# Designing a minibinder against a DUF86 protein

A tryptophan on one of the helices is the most distinctive residue at this site on the target, a bacterial DUF86 domain-containing protein. The starting design, an 84-residue minibinder, meets the site with helices and a long acidic tail.

Target sequence: MTIDPELVTRKLLLIAADLAALGPIRARGADAYLQNWIDQAVVERYLERMVGRMIDVNYHVITGSGHPPPADYHASFVRLAEIGVLDPAFAKRIARSAGLRNRLVHDYEGLDHSKVFAALVEALEDVPQFLDRINSHIA

Starting binder: SAEEIRRLLERGIEELEQGNYKAAYELFKRAARIAHRNKLHQFNKALDKAFHQLFRAYYGPDFGKDLDEDDDDDDFFFDDDDFQ

Folding the sequences together gives this model.
């Protein structure tokens, strides 16, 4: 069982494109974001989509390295640390952030856009590090 | 249900075609929530396409254009609920 670097690279590029689309929204700031429903819609969809794509990469790298599939999304990030792809502290942080992000954007009642914006800021800091570590691993 | 998701997506596209962007968004979001709660992952691609139609209608035709073709062979469906 082997990693398909072309498949992984394609998913990393899709995540990077989503990050690029989110940059201007973050740059306009929290006050602008809170008053702009369409920017909120984009952030909600792209945060969810990026998390899904990162988890797809995690499962492919783990199984392509000869390990059983992880039990859930959180375990998928922790397992990458166990096999040396991610720093353990970073893996714990991004796993927690990914879970919180996904719950926030799917919480029909009481969606807190201030918390979604905070998740956007964290994603723009953490997701590029994830992309760099995965890209270094498959290189 | 699957029928309800299809109906919401269809109504949302109708609102979008009439220029009612926020109404379309609310219908798509409701469809997405139903699909998520019922683990109907077969709608993920249709939902993504619906939201991007809205985003392109609002921001212009080039928004997200390089993201139209997804590789769904290796898509992983996950439940974000931590204790099921």
């Amino acid at each position: 069982m082997t990693i398909d670097p072309e498949l992984v690279t394609r998913k990393l590029l899709l995540i990077a494109a989503d990050l690029a689309a989110l940059g201007p929204i973050r740059a306009r700031g929290a006050d602008a974001y809170l008053q702009n429903w369409i920017d909120q819609a984009v952030v909600e969809r792209y945060l969810e989509r990026m998390v899904g794509r990162m988890i797809d990469v995690n499962y492919h790298v783990i199984t392509g390295s000869g390990h059983p599939p992880p039990a859930d999304y959180h375990a998928s990030f922790v397992r990458l640390a166990e096999i040396g792809v991610l720093d353990p502290a970073f893996a714990k942080r991004i796993a927690r952030s990914a879970g919180l992000r996904n719950r926030l954007v799917h919480d029909y009642e009481g969606l807190d856009h201030s918390k979604v914006f905070a998740a956007l800021v964290e994603a723009l800091e953490d997701v590029p590090q994830f992309l760099d570590r995965i890209n270094s691993h498959i290189a | 249900s699957a029928e309800e998701i299809r109906r919401l997506l269809e109504r949302g596209i109708e609102e979008l075609e009439q220029g009612n962007y926020k109404a379309a968004y609310e219908l798509f979001k409701r469809a997405a929530r139903i699909a998520h709660r019922n683990k109907l992952h077969q709608f993920n691609k249709a939902l993504d396409k619906a939201f991007h139609q809205l985003f392109r209608a609002y921001y212009g035709p080039d928004f997200g254009k390089d993201l139209d073709e997804d590789d769904d062979d290796d898509d992983f469906f996950f439940d974000d609920d931590d204790f099921q």

All structures and binding outcomes here are computed predictions, not measurements. Each design adds substitutions to the best binder so far, the incumbent, and is compared with it.

1. E14A+L67Q. Binder Glu14 has no steady target contact, while Leu67 rests against target Leu14. Predicted affinity is higher, and this design becomes the incumbent. Gln67 hydrogen-bonds to target Asp18, Tyr46 and the Ala17 backbone. An amide probably suits these polar neighbours better than leucine, though neither substitution is tested alone.

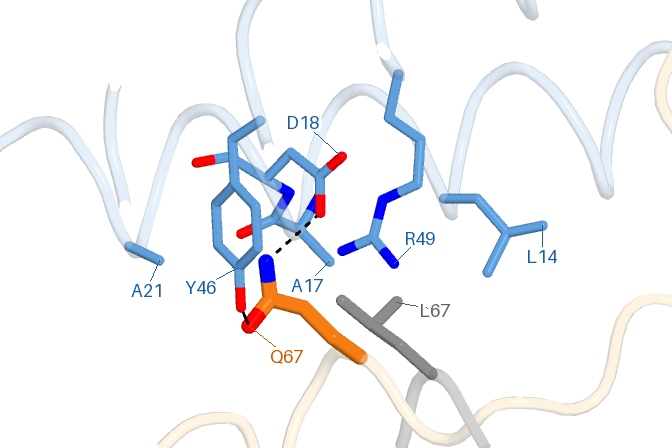
L67Q near target Leu14, Ala17, Asp18 and Tyr46, with the old side chain gray, the new one orange and target residues blue. Only one of the repeated predictions is pictured each time, with dashes for its possible hydrogen bonds; the discussion ignores those that don't recur across predictions.

2. A32G+F76L. Binder Ala32 grazes target Arg45, and Phe76 makes a backbone hydrogen bond to target Asp56. The design is predicted to bind worse and is dropped. That bond disappears, and Gly32 only brushes target Tyr108. Glycine may destabilize its helix, or the tail may sit less securely.

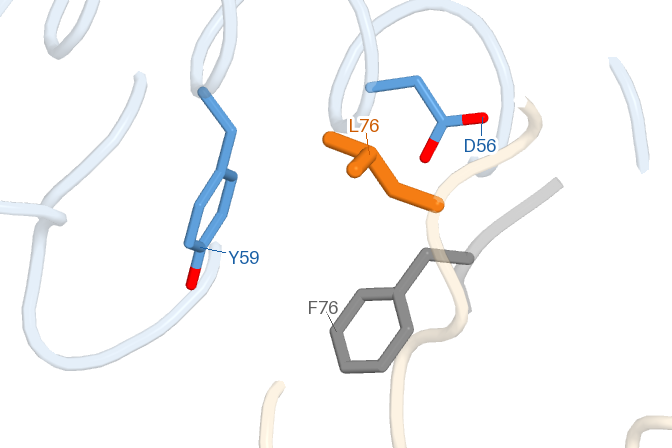
F76L beside target Asp56 and Tyr59.

3. Y25M+F77A. Binder Tyr25 lies against target Trp37 and Ala41 and hydrogen-bonds to Glu44; binder Phe77 has no steady partner. This pair comes out behind in the prediction. Met25 keeps the nonpolar contacts but loses the hydrogen bond, a possible cost that cannot be separated from the change at 77.

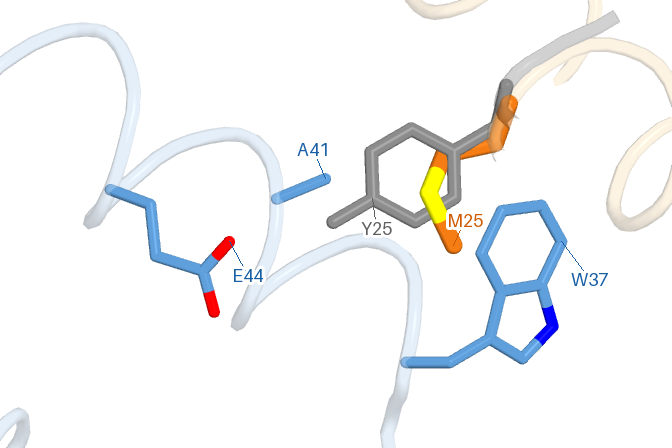
Y25M with target Trp37, Ala41 and Glu44.

4. Y25H+H36D. Binder Tyr25 is replaced again, along with His36, which leans on target His106. The result is expected to be a stronger binder and becomes the incumbent. In a shifted pose, Asp36 forms a salt bridge with target Arg101, touches Val105 and hydrogen-bonds to His106, while binder Asp48 gains a salt bridge to target Arg53. His25 also lacks the bond to target Glu44, so the new charge pairing seems the likelier source of the gain.

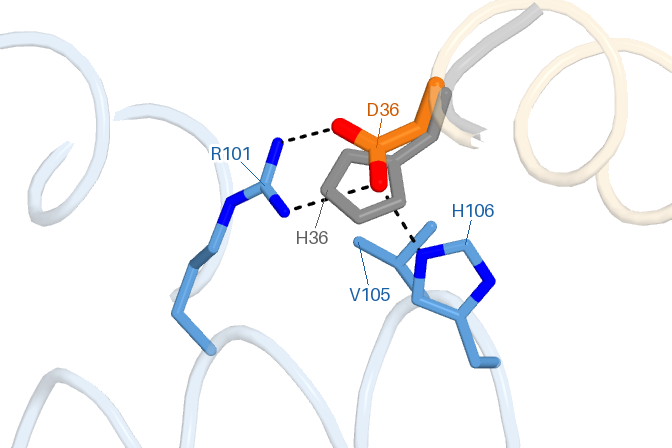
H36D near target Arg101, Val105 and His106, with the old binder laid onto the new pose.

5. D36Y+F78I. Binder Asp36 engages target Arg101, Val105 and His106, and binder Phe78 touches target Asp56. Predicted affinity is lower. Tyr36 keeps only the His106 contact, Ile78 meets target Ile55, and the pose moves. The lost salt bridges to target Arg101 and Arg53 plausibly explain the decline.

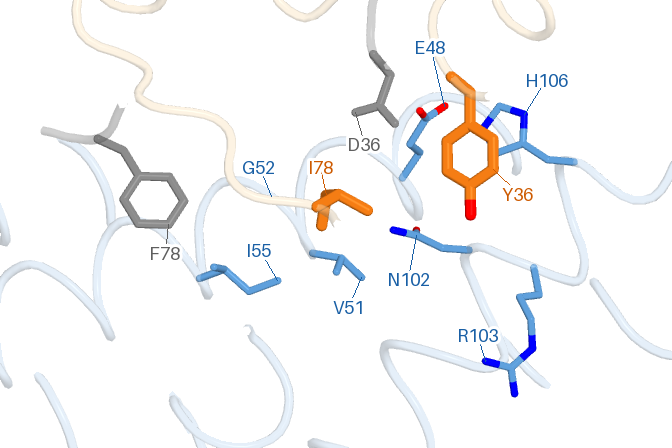
D36Y+F78I with target residues including Ile55, Asn102 and His106.

6. E69L+D73N. Binder Glu69 skims target Leu14, while Asp73 touches target Leu7 and pairs with Arg10. The prediction is about level, so the incumbent stays. Leu69 finds no steady partner and Asn73 only brushes target Lys11 and Leu14, suggesting that this tail salt bridge is dispensable.

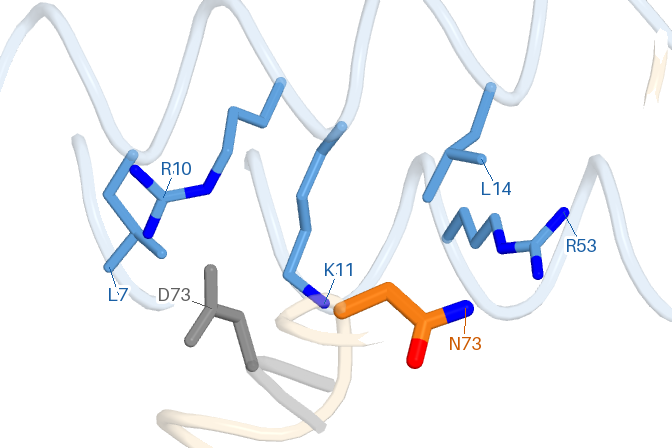
D73N near target Leu7, Arg10, Lys11 and Leu14.

7. Y21M+D74G. Binder Tyr21 sits against target Trp37, and Asp74 forms salt bridges with target Lys11 and Arg53. Predicted affinity hardly changes. Met21 preserves the tryptophan contact, while Gly74 has no steady partner. Charge pairs on a presumably mobile loop may be worth little.

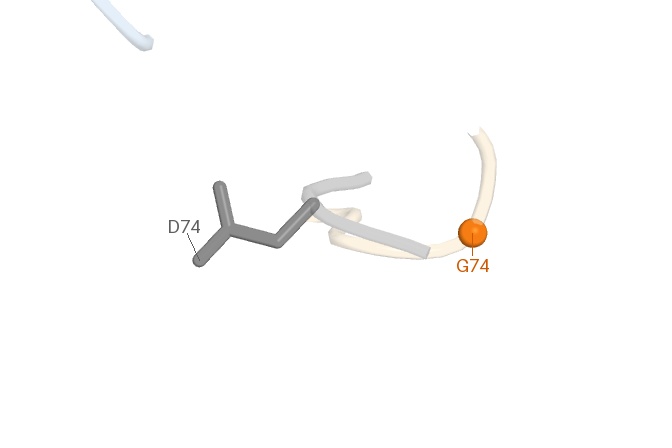
D74G with the old binder laid onto the new pose and no target residue close enough to draw.

8. E69H+D74H. Binder Glu69 lightly touches target Leu14, and Asp74 pairs with target Lys11 and Arg53. This design is predicted to bind about as well as the incumbent. The pose shifts, leaving His69 without steady contact and His74 with a backbone hydrogen bond to target Lys11. Neither negative charge appears essential.

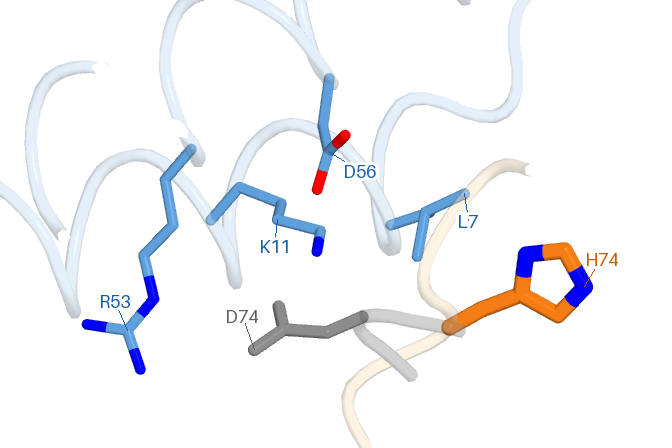
D74H with target Leu7, Lys11, Arg53 and Asp56.

9. D36P+F51W. Binder Asp36 contacts target Arg101, Val105 and His106, while binder Phe51 lies along target Arg45. Predicted affinity is far lower. Trp51 retains its partner, but Pro36 loses its contacts and the pose shifts. Proline removes the charge and probably distorts the helix, although tryptophan's bulk could also contribute.

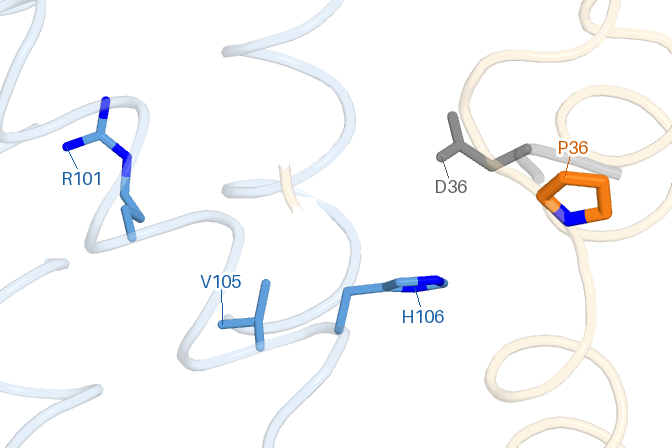
D36P with target Arg101, Val105 and His106.

10. R37K+G64N+D70Y. Binder Arg37 grazes target His106, and binder Gly64 and Asp70 have no steady contacts. The design comes out ahead in the prediction and becomes the incumbent. Lys37 settles against target His106, Asn64 hydrogen-bonds to target Asp18 and Tyr46, and Tyr70 covers target Leu13 and Leu14. Binder Gln67 trades target Ala17 and Asp18 for Arg49. Giving idle loop positions matching partners probably helps, though the credit cannot be divided.

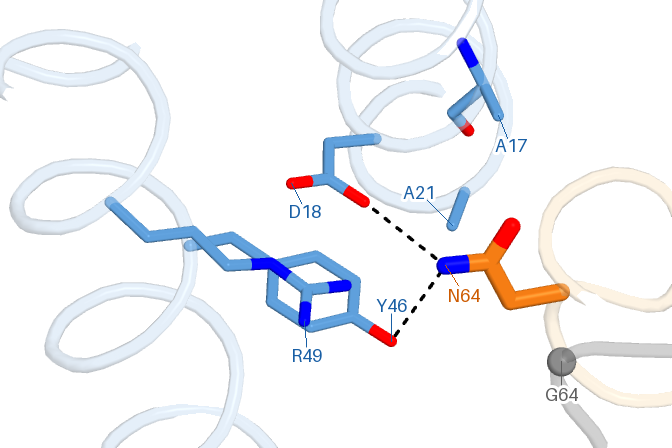
G64N near target Asp18, Ala21, Tyr46 and Arg49.

11. K29E+F55V. Binder Lys29 touches target Tyr108, and Phe55 nestles among target Ile38, Ala41, Val42, Arg45 and Tyr46. A weaker binder is expected. Val55 reaches only Val42, Glu29 loses contact, and the shifted pose breaks the salt bridge to target Arg101. Valine is probably too small for this patch, though the charge reversal may also hurt.

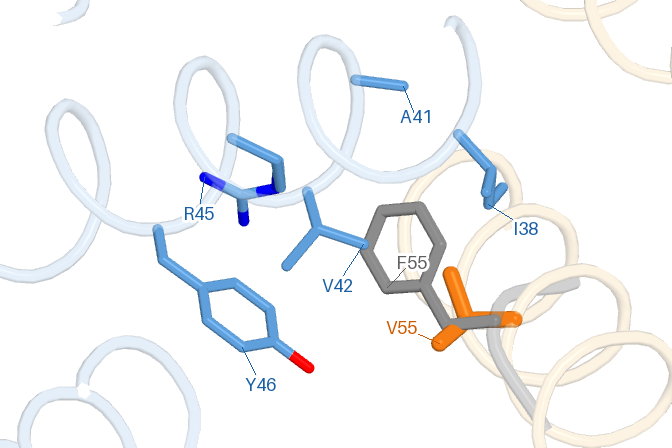
F55V among target Ile38, Ala41, Val42, Arg45 and Tyr46.

12. R33K+F77Y. Binder Arg33 lies across target His106 and Tyr108, while Phe77 just reaches target Asp56. The prediction shows little difference. Lys33 keeps arginine's partners and hydrogen-bonds to the His106 backbone; Tyr77 has no steady contact. One long, positive side chain apparently stands in for another.

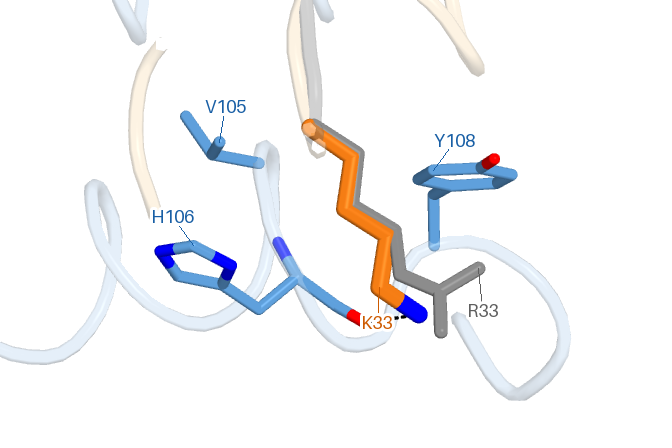
R33K beside target Val105, His106 and Tyr108.

13. D72A+F77D. Binder Asp72 pairs with target Lys11 and Arg53 and touches Leu14; binder Phe77 brushes target Asp56. Predicted affinity stays about the same. Neither replacement holds a target contact. Neighbouring aspartates in the tail may make any single charge redundant.

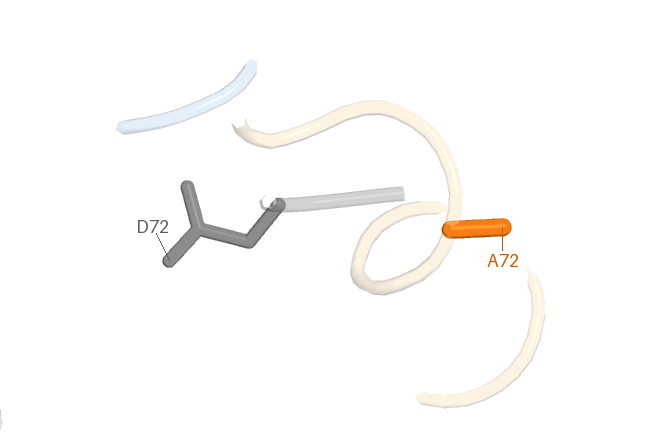
D72A with the old binder laid onto the new pose and no target residue near enough to show.

14. R33T+F77Y. Binder Arg33 rests on target His106 and Tyr108, and Phe77 skims target Asp56. The design roughly ties with the incumbent in the prediction. Thr33 hydrogen-bonds to the target's Val105 backbone, Tyr77 lacks a steady partner, and binder Lys29 gains a salt bridge with target Glu44. These gains may offset arginine's lost contacts.

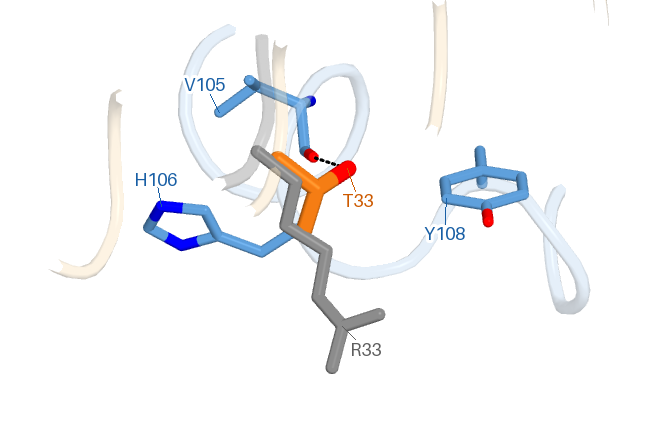
R33T near target Val105, His106 and Tyr108.

15. E26R+F78Y. Binder Glu26 has only slight contact with target Tyr108, as does Phe78 with target Asp56 and Tyr59. Binding is expected to be similar. Tyr78 sits more firmly against those partners, while Arg26 has none. Closer contact this far along the tail seems to add little.

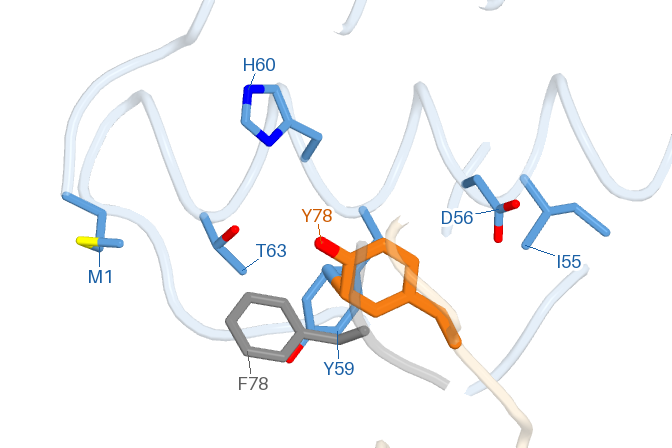
F78Y with target residues including Ile55, Asp56 and Tyr59.

16. H25M+R33Y. Binder His25 touches target Trp37 and Ala41, and binder Arg33 touches target His106 and Tyr108. Predicted affinity is essentially unchanged. Both replacements keep those partners, suggesting that covering these surfaces matters more than the exact side chain.

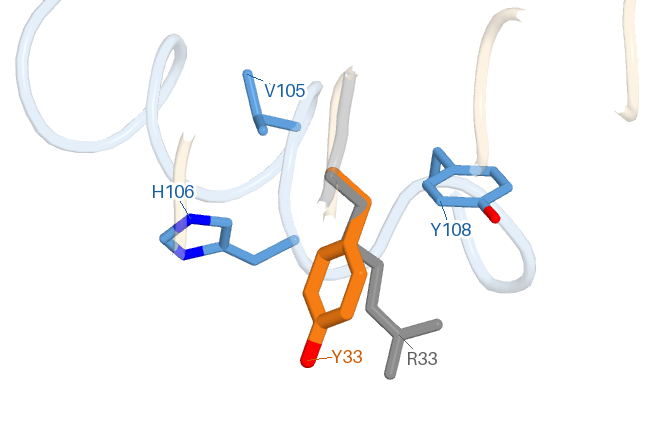
R33Y alongside target Val105, His106 and Tyr108.

17. R33H+F55I+F76R. Binder Arg33 meets target His106 and Tyr108, Phe55 fills the patch around target Val42, and Phe76 touches target Leu7. The design is predicted to bind far worse. His33 keeps its partners and adds hydrogen bonds, but Ile55 retains only target Val42 and Tyr46, and Arg76 loses contact. Since position 33 tolerates other replacements, losing one or both phenylalanine rings is the likelier cause.

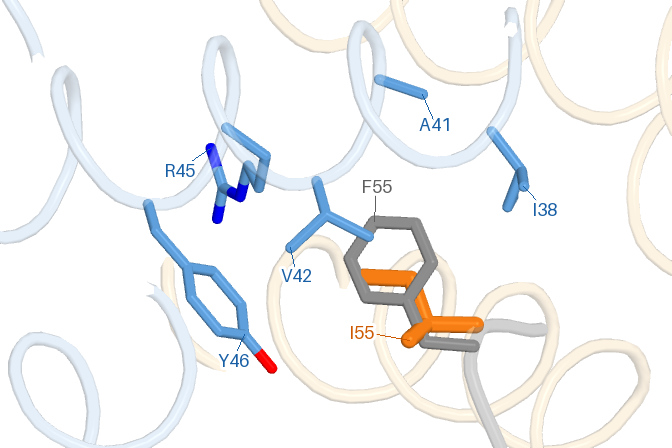
F55I among target Ile38, Ala41, Val42, Arg45 and Tyr46.

Design 10 is the best overall, carrying E14A+Y25H+H36D+R37K+G64N+L67Q+D70Y. Its predicted affinity is far higher than the starting binder's, and its interface is modelled with confidence.

Final binder: SAEEIRRLLERGIAELEQGNYKAAHELFKRAARIADKNKLHQFNKALDKAFHQLFRAYYGPDFNKDQDEYDDDDDFFFDDDDFQ

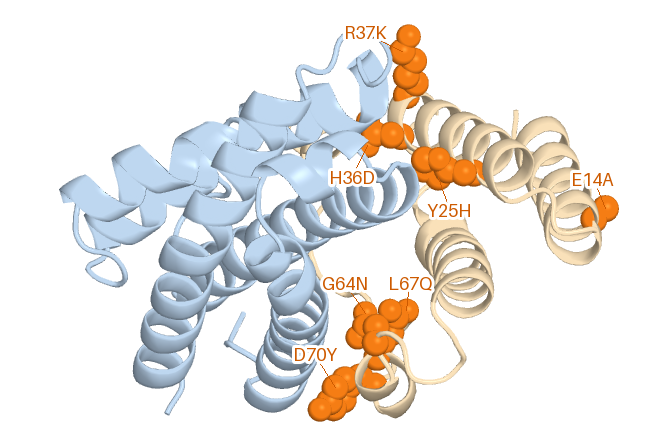
The final complex, with the target pale blue, the binder pale orange and side chains that differ from the start as orange spheres.

Because substitutions always come in groups here, the lessons for single positions are inferences. The predictions favor a large aromatic side chain at binder position 55, spanning the target helix from Ile38 to Tyr46, with binder Phe51, Tyr58, Tyr59 and Phe63 around it. They also favor aspartate at binder 36, facing target Arg101 and His106, in a pose where binder Asp48 meets target Arg45, Arg49 and Arg53. Amides at binder 64 and 67 suit the polar groups of target Asp18, Tyr46 and Arg49, and a ring at binder 70 suits target Leu13 and Leu14.

Binder positions 21 and 25 can cover target Trp37 with a ring or methionine, position 33 accepts varied chemistry, and the tail acids at 72 to 74 appear individually expendable. The predictions argue against small branched side chains at binder 55 and against tyrosine or proline at 36. More tentatively, they discourage glycine at binder 32, an acid at 29 and removing the ring at 76.